# Interface mutations in a minibinder against acyl-coenzyme A thioesterase 13-like

The target was acyl-coenzyme A thioesterase 13-like from Comatulida.

Target sequence: MAGSKSNATFQAIKQITQHVANTKRYDRVLRNIQVVSAKPGHCVCRLKVDEEHLNMYGTMHGGYISTLIDSVTTFALLSTEAGTAGVSVNLNVSFHKAAKPGDEVTIDGKVMKQGRTLAFTEAQLTNSDGVVLATGQHVKHVGSS

Starting minibinder sequence: QDPLLTREEVEEAIRILKRFLGIPDSYDPDDPASAGAFEDPYPTEEGRREARESLRQMMRNVRRLLRQ

Predicted complex (target, then binder):
């Protein structure tokens, strides 16, 4: 039962990431993101830091980190039974340590609470050594109005 | 290579794809009667056309994984 929903979730999230890789819209910045696992309420992605992800100082751009948190927490929400993409109410990101070109970053997004109107999600970014690079909280409106 | 899916898993994946695109679960891109079933969140005809095309392509990709 849990495995069945995880298989479906994983394939759906993979299709979404492959789709955005070919879009002209903002989400194309997520091209090259790899889905590591996806199951109801929990999505893990990985990304190799490349030139296009950098700020002018040559480290991973804070705005791009925020985009990753926004997107991966949304993938986690989409994967829940009653999930929707929702609309962002609040996105908070704390930056702990810089990532450099060539680093592999893991983005771990989870639904913490899903009410009728609001969903509360969180994400953590870590490097290949497990060091926390950033954390985020993303509150989304998911109500029927 | 992606593992094959059961019919139930394919249908669940399609539901998630529709949620991503803001398309109602009842919409069927292969049914002409569904073609005008939604306008929100897509304010333009071109946006609606693109969403239908995207859904159709992603559904084809997921259906290719159906276990025989």
């Amino acid at each position: 039962m849990a495995g069945s929903k995880s298989n479906a979730t994983f394939q759906a999230i993979k299709q979404i990431t492959q789709h955005v890789a070919n879009t002209k819209r903002y989400d194309r910045v997520l091209r090259n993101i790899q889905v590591v696992s996806a199951k109801p309420g929990h999505c893990v992605c990985r990304l190799k830091v490349d030139e296009e992800h950098l700020n002018m100082y040559g480290t991973m751009h804070g705005g791009y980190i925020s985009t990753l948190i926004d997107s991966v927490t949304t993938f986690a929400l989409l994967s829940t039974e009653a999930g929707t993409a929702g609309v962002s109410v609040n996105l908070n990101v704390s930056f702990h340590k810089a990532a450099k070109p060539g680093d592999e970053v893991t983005i771990d997004g989870k639904v913490m609470k899903q009410g009728r109107t609001l969903a509360f999600t969180e994400a953590q970014l870590t490097n290949s050594d497990g060091v926390v690079l950033a954390t985020g909280q993303h509150v989304k409106h998911v109500g029927s109005s | 290579q992606d593992p094959l899916l059961t019919r139930e898993e394919v249908e669940e994946a399609i539901r998630i794809l529709k949620r991503f695109l803001g398309i109602p679960d009842s919409y069927d891109p292969d049914d002409p009667a569904s073609a005008g079933a939604f306008e929100d969140p897509y304010p333009t005809e071109e946006g609606r056309r693109e969403a239908r095309e995207s859904l159709r392509q992603m559904m084809r990709n997921v259906r290719r994984l159906l276990r025989q």

All structures and binding outcomes described here were computed rather than measured.

## The N-terminal loop and helix 1

The first candidate carried p.Leu5Thr+p.Phe20Met, and its predicted affinity fell sharply relative to the starting design, the initial incumbent. In the binder's N-terminal loop, Leu5 had rested against target Asn7 and Gln11, which the shorter, more polar threonine hardly reached. On helix 1, Met20 kept the phenylalanine's contacts with target Ile16 and Leu78. This suggested that the loop mutation was costly, although the pairing left its share uncertain.

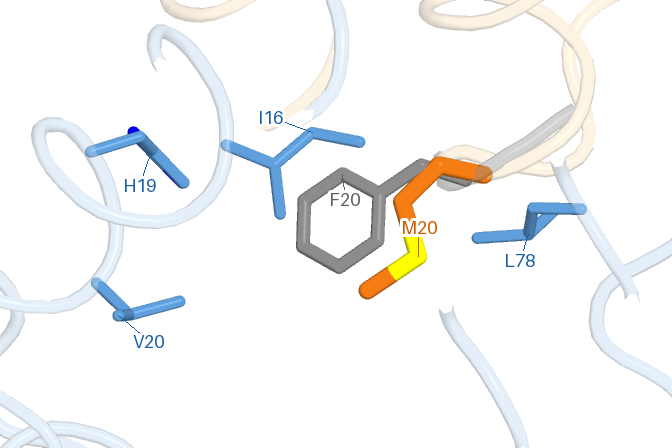
Close-up of p.Phe20Met, with the old side chain in gray, the new one in orange and target Ile16, His19, Val20 and Leu78 in blue. Here and below, any dashes link polar atoms that lie close in one sampled model; the description keeps to bonds found in a majority of the models.

With p.Pro3Ala+p.Phe20Val in place, the binder was predicted to roughly match the incumbent, which was retained. Binder Pro3 had only grazed target Gln11, so alanine gave up little. Val20 still met target Ile16 and Leu78, implying that this hydrophobic patch could accept a smaller, nonaromatic partner.

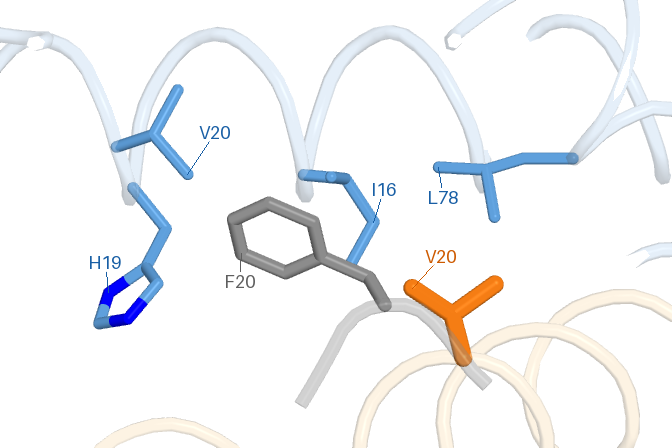
The p.Phe20Val mutation beside target Ile16, His19, Val20 and Leu78.

The pair p.Leu5Val+p.Asn61His impaired predicted binding. Binder Val5 reached target Gln11 but no longer Asn7, while on helix 3, His61 lay against target Gln15 without the asparagine's hydrogen bond. New contacts elsewhere, with target Ala8, Ala12 and His19, did not compensate. Leucine's length again seemed useful, but either mutation could have been responsible.

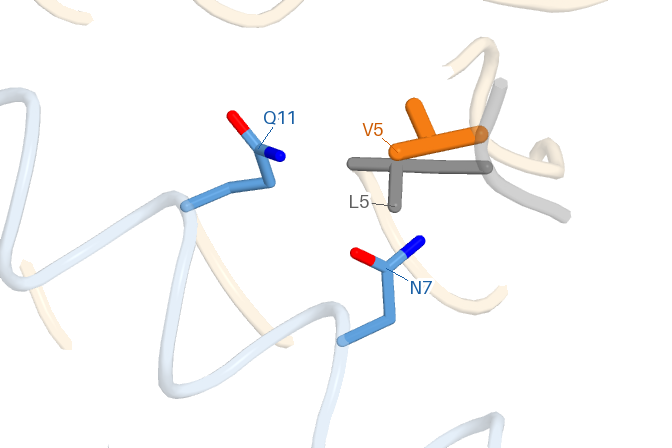
The p.Leu5Val mutation beside target Asn7 and Gln11.

## Along the target helix from Gln11 to His19

For the p.Met58Gln+p.Val62Thr candidate, computed affinity declined steeply. On binder helix 3, Met58 had spanned target Gln15 and His19, and Val62 had also leaned on Gln15. Gln58 retained only His19, Thr62 scarcely met Gln15, and binder Asn61 lost its packing there as well. Although glutamine has a polar tip, its methylene groups offer a nonpolar surface, which the more polar replacements may have covered poorly.

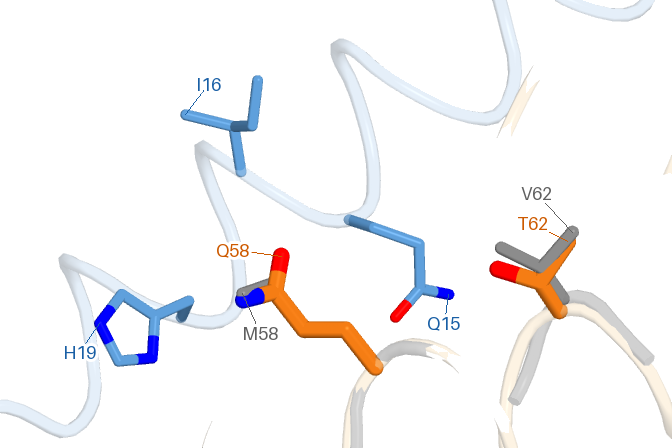
The p.Met58Gln+p.Val62Thr mutations with target Gln15, Ile16 and His19.

When p.Asp2Thr+p.Pro3Ser was introduced, modelled binding held steady, and the pair was not adopted. Binder Asp2 had touched target Gln11 and formed a salt bridge with Lys14. Thr2 lost that bridge and, like Ser3, only brushed Gln11, while binder Arg19 gained contact with target Gly83. The charge pair thus appeared dispensable, as is common near a chain end where water competes for both partners.

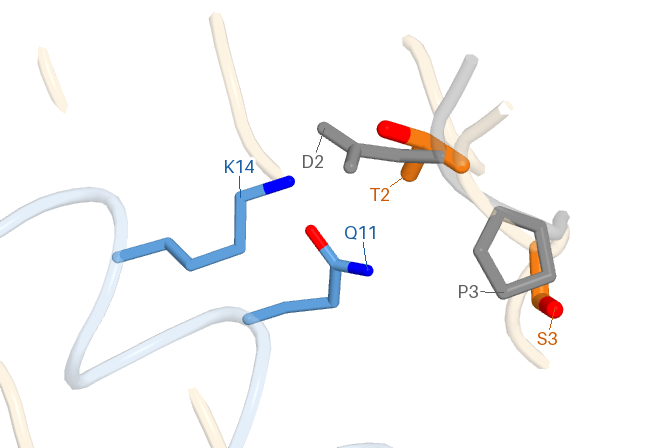
The p.Asp2Thr+p.Pro3Ser mutations with target Gln11 and Lys14.

Given p.Met58Phe+p.Asn61Asp, the binder was expected to bind about as well as before, and the incumbent stood. Phe58 preserved the contacts with target Gln15 and His19 and added Ile16, whereas Asp61 lost the hydrogen bond and most of the contact with Gln15. Broader hydrophobic coverage may have offset the polar loss, or both changes may have mattered little.

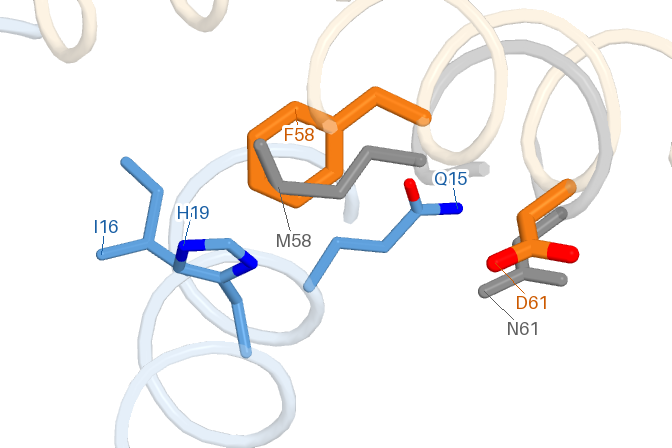
The p.Met58Phe+p.Asn61Asp mutations with target Gln15, Ile16 and His19.

The p.Ala13Gln+p.Asn61His candidate had much lower predicted affinity than the incumbent. On helix 1, Ala13 had sat against target Ala8. Glutamine instead reached target Gln11 and Ala12 and hydrogen-bonded to Gln15, from which His61 largely withdrew. Other contacts formed, but binder Asp2 and Leu5 lost their hold on target Gln11, and the Lys14 salt bridge disappeared. Extra bulk at a close-fitting position plausibly disturbed the surrounding interface, though His61 may also have contributed.

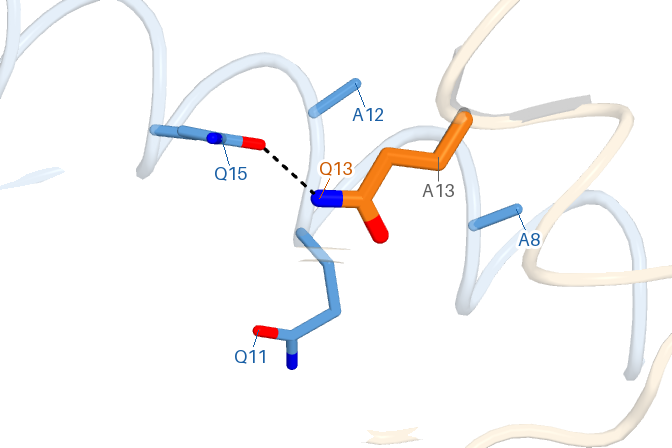
The p.Ala13Gln mutation among target Ala8, Gln11, Ala12 and Gln15.

## Binder positions 19 to 21 and the surface around target Leu78

With p.Leu21Phe+p.Asp40Arg in place, the binder was predicted to outbind the incumbent, and it became the basis for subsequent candidates. Leu21, late in helix 1, had made no stable target contact, but Phe21 reached target His19, whose imidazole ring is a suitable partner for an aromatic side chain. Binder Arg19 also gained packing against target Gly83, and Met58 against target Ile16. Loop position 40 made no lasting contact in either form, so Phe21 was the likelier contributor, although a longer-range effect of the charge reversal could not be excluded.

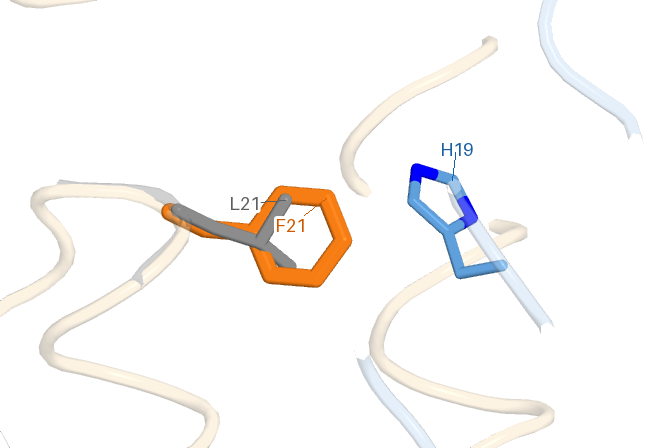
The p.Leu21Phe mutation beside target His19.

The pair p.Arg19Glu+p.Phe20Gln severely impaired modelled binding. Binder Arg19 had hydrogen-bonded to the backbone of target Leu78, Thr80, Glu81 and Gly83, where a helix gives way to a loop. Exposed carbonyls at such a helix end suit a positively charged donor, a role glutamate cannot fill, and Glu19 merely touched target Thr84. Gln20 lost target His19 and placed a polar amide against Ile16 and Leu78. Both substitutions therefore looked chemically unfavorable.

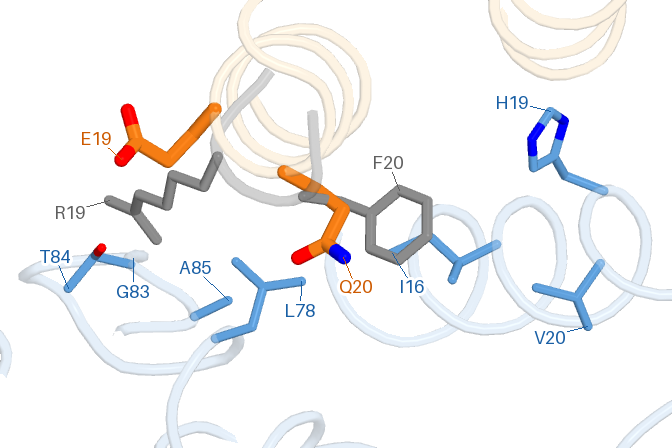
The p.Arg19Glu+p.Phe20Gln mutations with target Ile16, His19, Leu78, Gly83 and Thr84.

For p.Arg19Trp+p.Phe20Leu, predicted affinity dropped far below the incumbent's. Trp19 lay against target Ala85 without any of the arginine's backbone hydrogen bonds, and Leu20 retained only target Ile16. Binder Ile16 also parted from target Leu78, and Phe21 from target His19. A large ring seemed a poor substitute for a flexible, charged donor, though its effect was not isolated.

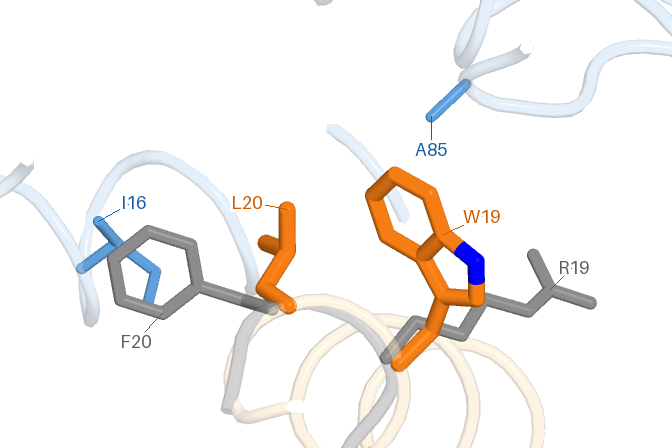
The p.Arg19Trp+p.Phe20Leu mutations near target Ile16 and Ala85, with the old binder superimposed on the new pose.

When p.Phe20Leu+p.Phe21Met was introduced into the incumbent, computed binding declined. Both phenylalanines had contacted target His19, and neither replacement did. Leu20 stayed against target Ile16 and Leu78, while Met21 only skimmed Ile16. Since valine had been tolerated at position 20 in the starting design, losing the ring at position 21 was a plausible cause, but leucine's different shape might also have mattered.

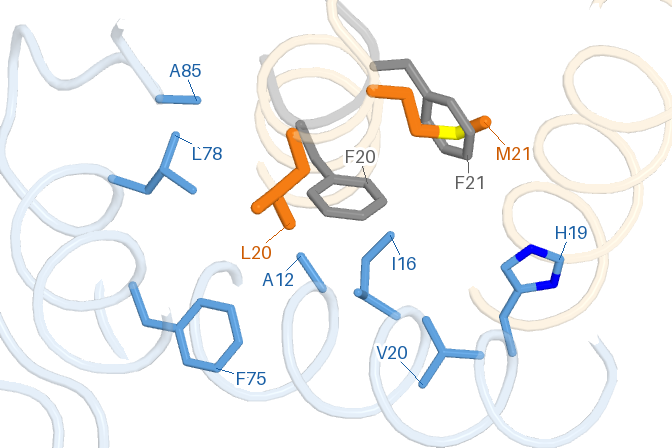
The p.Phe20Leu+p.Phe21Met mutations with target residues including Ile16, His19, Val20 and Leu78.

Given p.Asp2Glu+p.Arg19Lys, the binder was expected to bind much as the incumbent did, and neither mutation was kept. Glu2 preserved the salt bridge to target Lys14 and hydrogen-bonded to Gln11. Lys19 still bonded to the backbone of target Leu78, Thr80 and Gly83, though not Glu81. Set beside glutamate and tryptophan, lysine supported the inference that this site favored a long, positively charged donor.

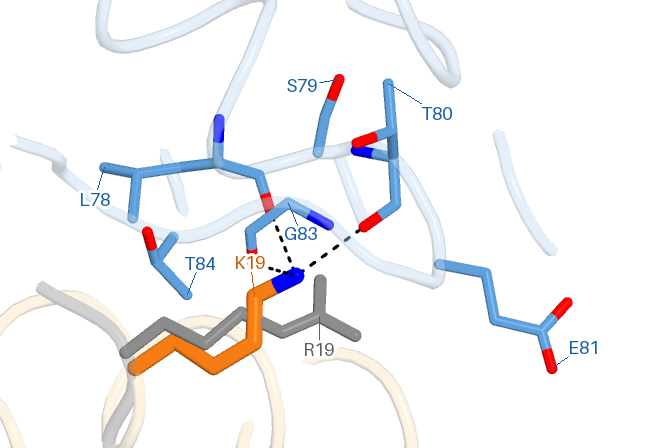
The p.Arg19Lys mutation beside target Leu78, Ser79, Thr80, Glu81, Gly83 and Thr84.

## The target's N-terminal helical turns

The p.Glu9Thr+p.Leu17Gln candidate showed a large decrease in predicted affinity. On helix 1, Glu9 had contacted target Ser4 and hydrogen-bonded to Asn7, whereas threonine made only glancing contact with Ser4 and Ala8. Binder Leu17 had covered target Ala12 and Ile16, and glutamine exchanged that nonpolar fit for a hydrogen bond to Gln15. The binder's N-terminal loop also lost contacts. As with Gln13, a new bond to target Gln15 apparently could not repay the accompanying losses.

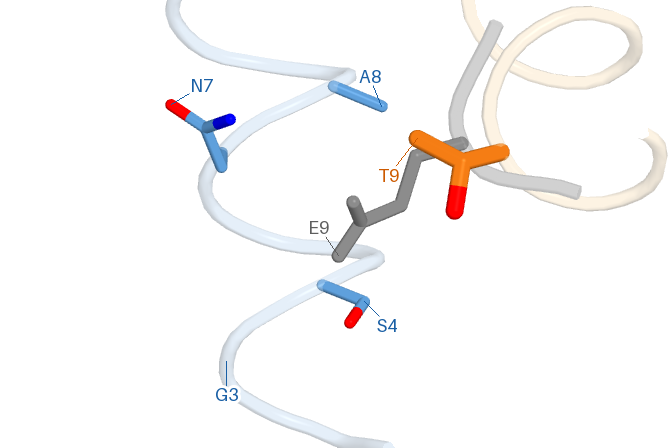
The p.Glu9Thr mutation beside target Gly3, Ser4, Asn7 and Ala8.

With p.Glu12Phe+p.Ser54Ala in place, the binder was predicted to outbind the incumbent, which it replaced. On helix 1, Glu12 had met only target Ala8, while Phe12 also lay against Lys5, whose long aliphatic stem can support a ring. Nearby, binder Glu9 shifted its packing from target Asn7 to Ala8, Asp2 gained a hydrogen bond to target Gln11, and Arg19 settled against target Leu78. Position 54 on helix 3 remained at the fringe of target His19. The contacts pointed to Phe12, although alanine might have helped by stabilizing its helix.

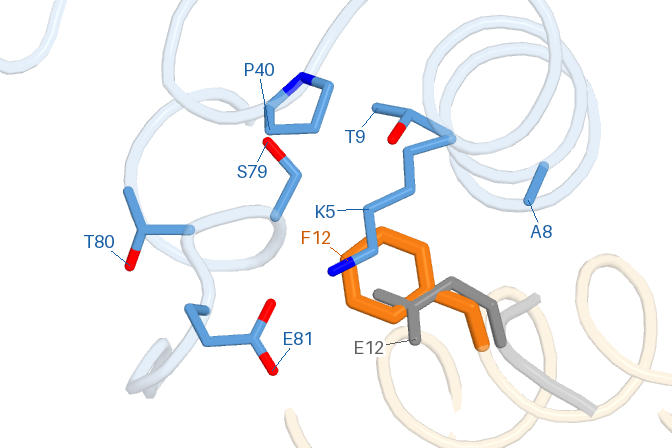
The p.Glu12Phe mutation with target residues including Lys5, Ala8 and Thr9.

The pair p.Asp2Gly+p.Ile23Val left modelled binding essentially unchanged and was not carried forward. Gly2 gave up the hydrogen bond and packing with target Gln11, along with the salt bridge to Lys14. Binder loop position 23 had no persistent target contact before or after. The interactions of Asp2 again appeared to contribute little.

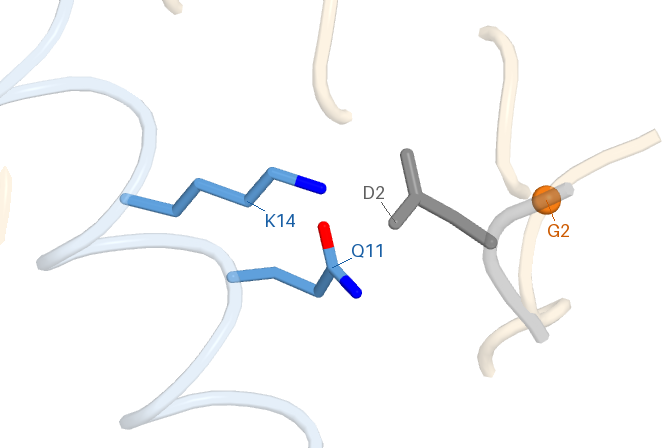
The p.Asp2Gly mutation beside target Gln11 and Lys14.

For p.Asp2Gly+p.Glu11Ala, predicted affinity held steady, and the incumbent remained. Gly2 kept only a faint contact with target Gln11, and binder position 11 on helix 1 did not engage the target as either glutamate or alanine. Neither acidic side chain seemed necessary.

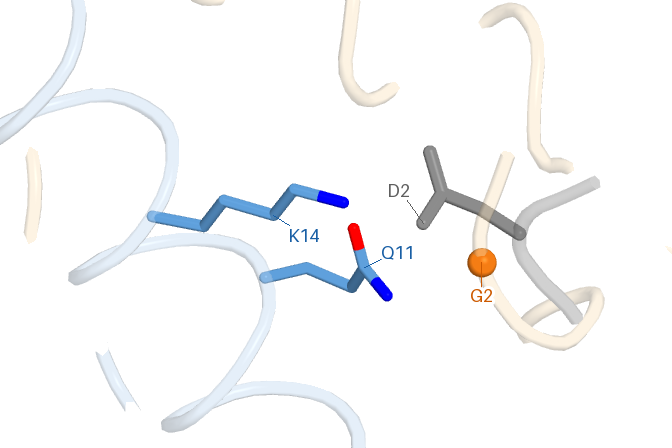
The p.Asp2Gly mutation in this candidate, with target Gln11 and Lys14.

## The interface as a whole

The best design carried p.Glu12Phe+p.Leu21Phe+p.Asp40Arg+p.Ser54Ala. It was predicted to bind better than the starting design, and its interface was modelled with confidence.

Final sequence: QDPLLTREEVEFAIRILKRFFGIPDSYDPDDPASAGAFERPYPTEEGRREAREALRQMMRNVRRLLRQ

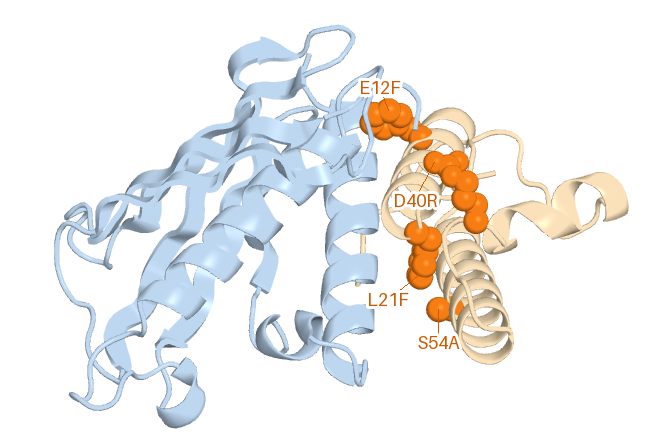
The final complex, with the target in pale blue, the binder in pale orange and the side chains that differ from the start as orange spheres.

The predictions favored a binder whose helix 1 carried most of the interface on a largely hydrophobic face. Aromatic residues at positions 12 and 21 extended that face toward target Lys5 and His19, although each arrived with a second mutation. Between them, the preferred arrangement placed a small Ala13 against target Ala8, and nonpolar side chains at positions 16, 17 and 20 over target Ala12, Ile16 and Leu78. Position 19 favored arginine or lysine, able to donate hydrogen bonds to the target backbone from Leu78 into the adjoining loop.

Support came from binder Leu5 beside target Asn7 and Gln11, and from helix 3, where position 58 accepted methionine or phenylalanine, Asn61 met target Gln15 and Leu65 met target Gln11. Binder positions 2, 3, 11 and 23 tolerated the substitutions tried. Within the limits of paired mutations, the predictions argued against shortening Leu5 or Glu9, enlarging Ala13, placing histidine at position 61, removing the positive donor at position 19, or making positions 17, 20, 58 and 62 polar, even where a new hydrogen bond resulted.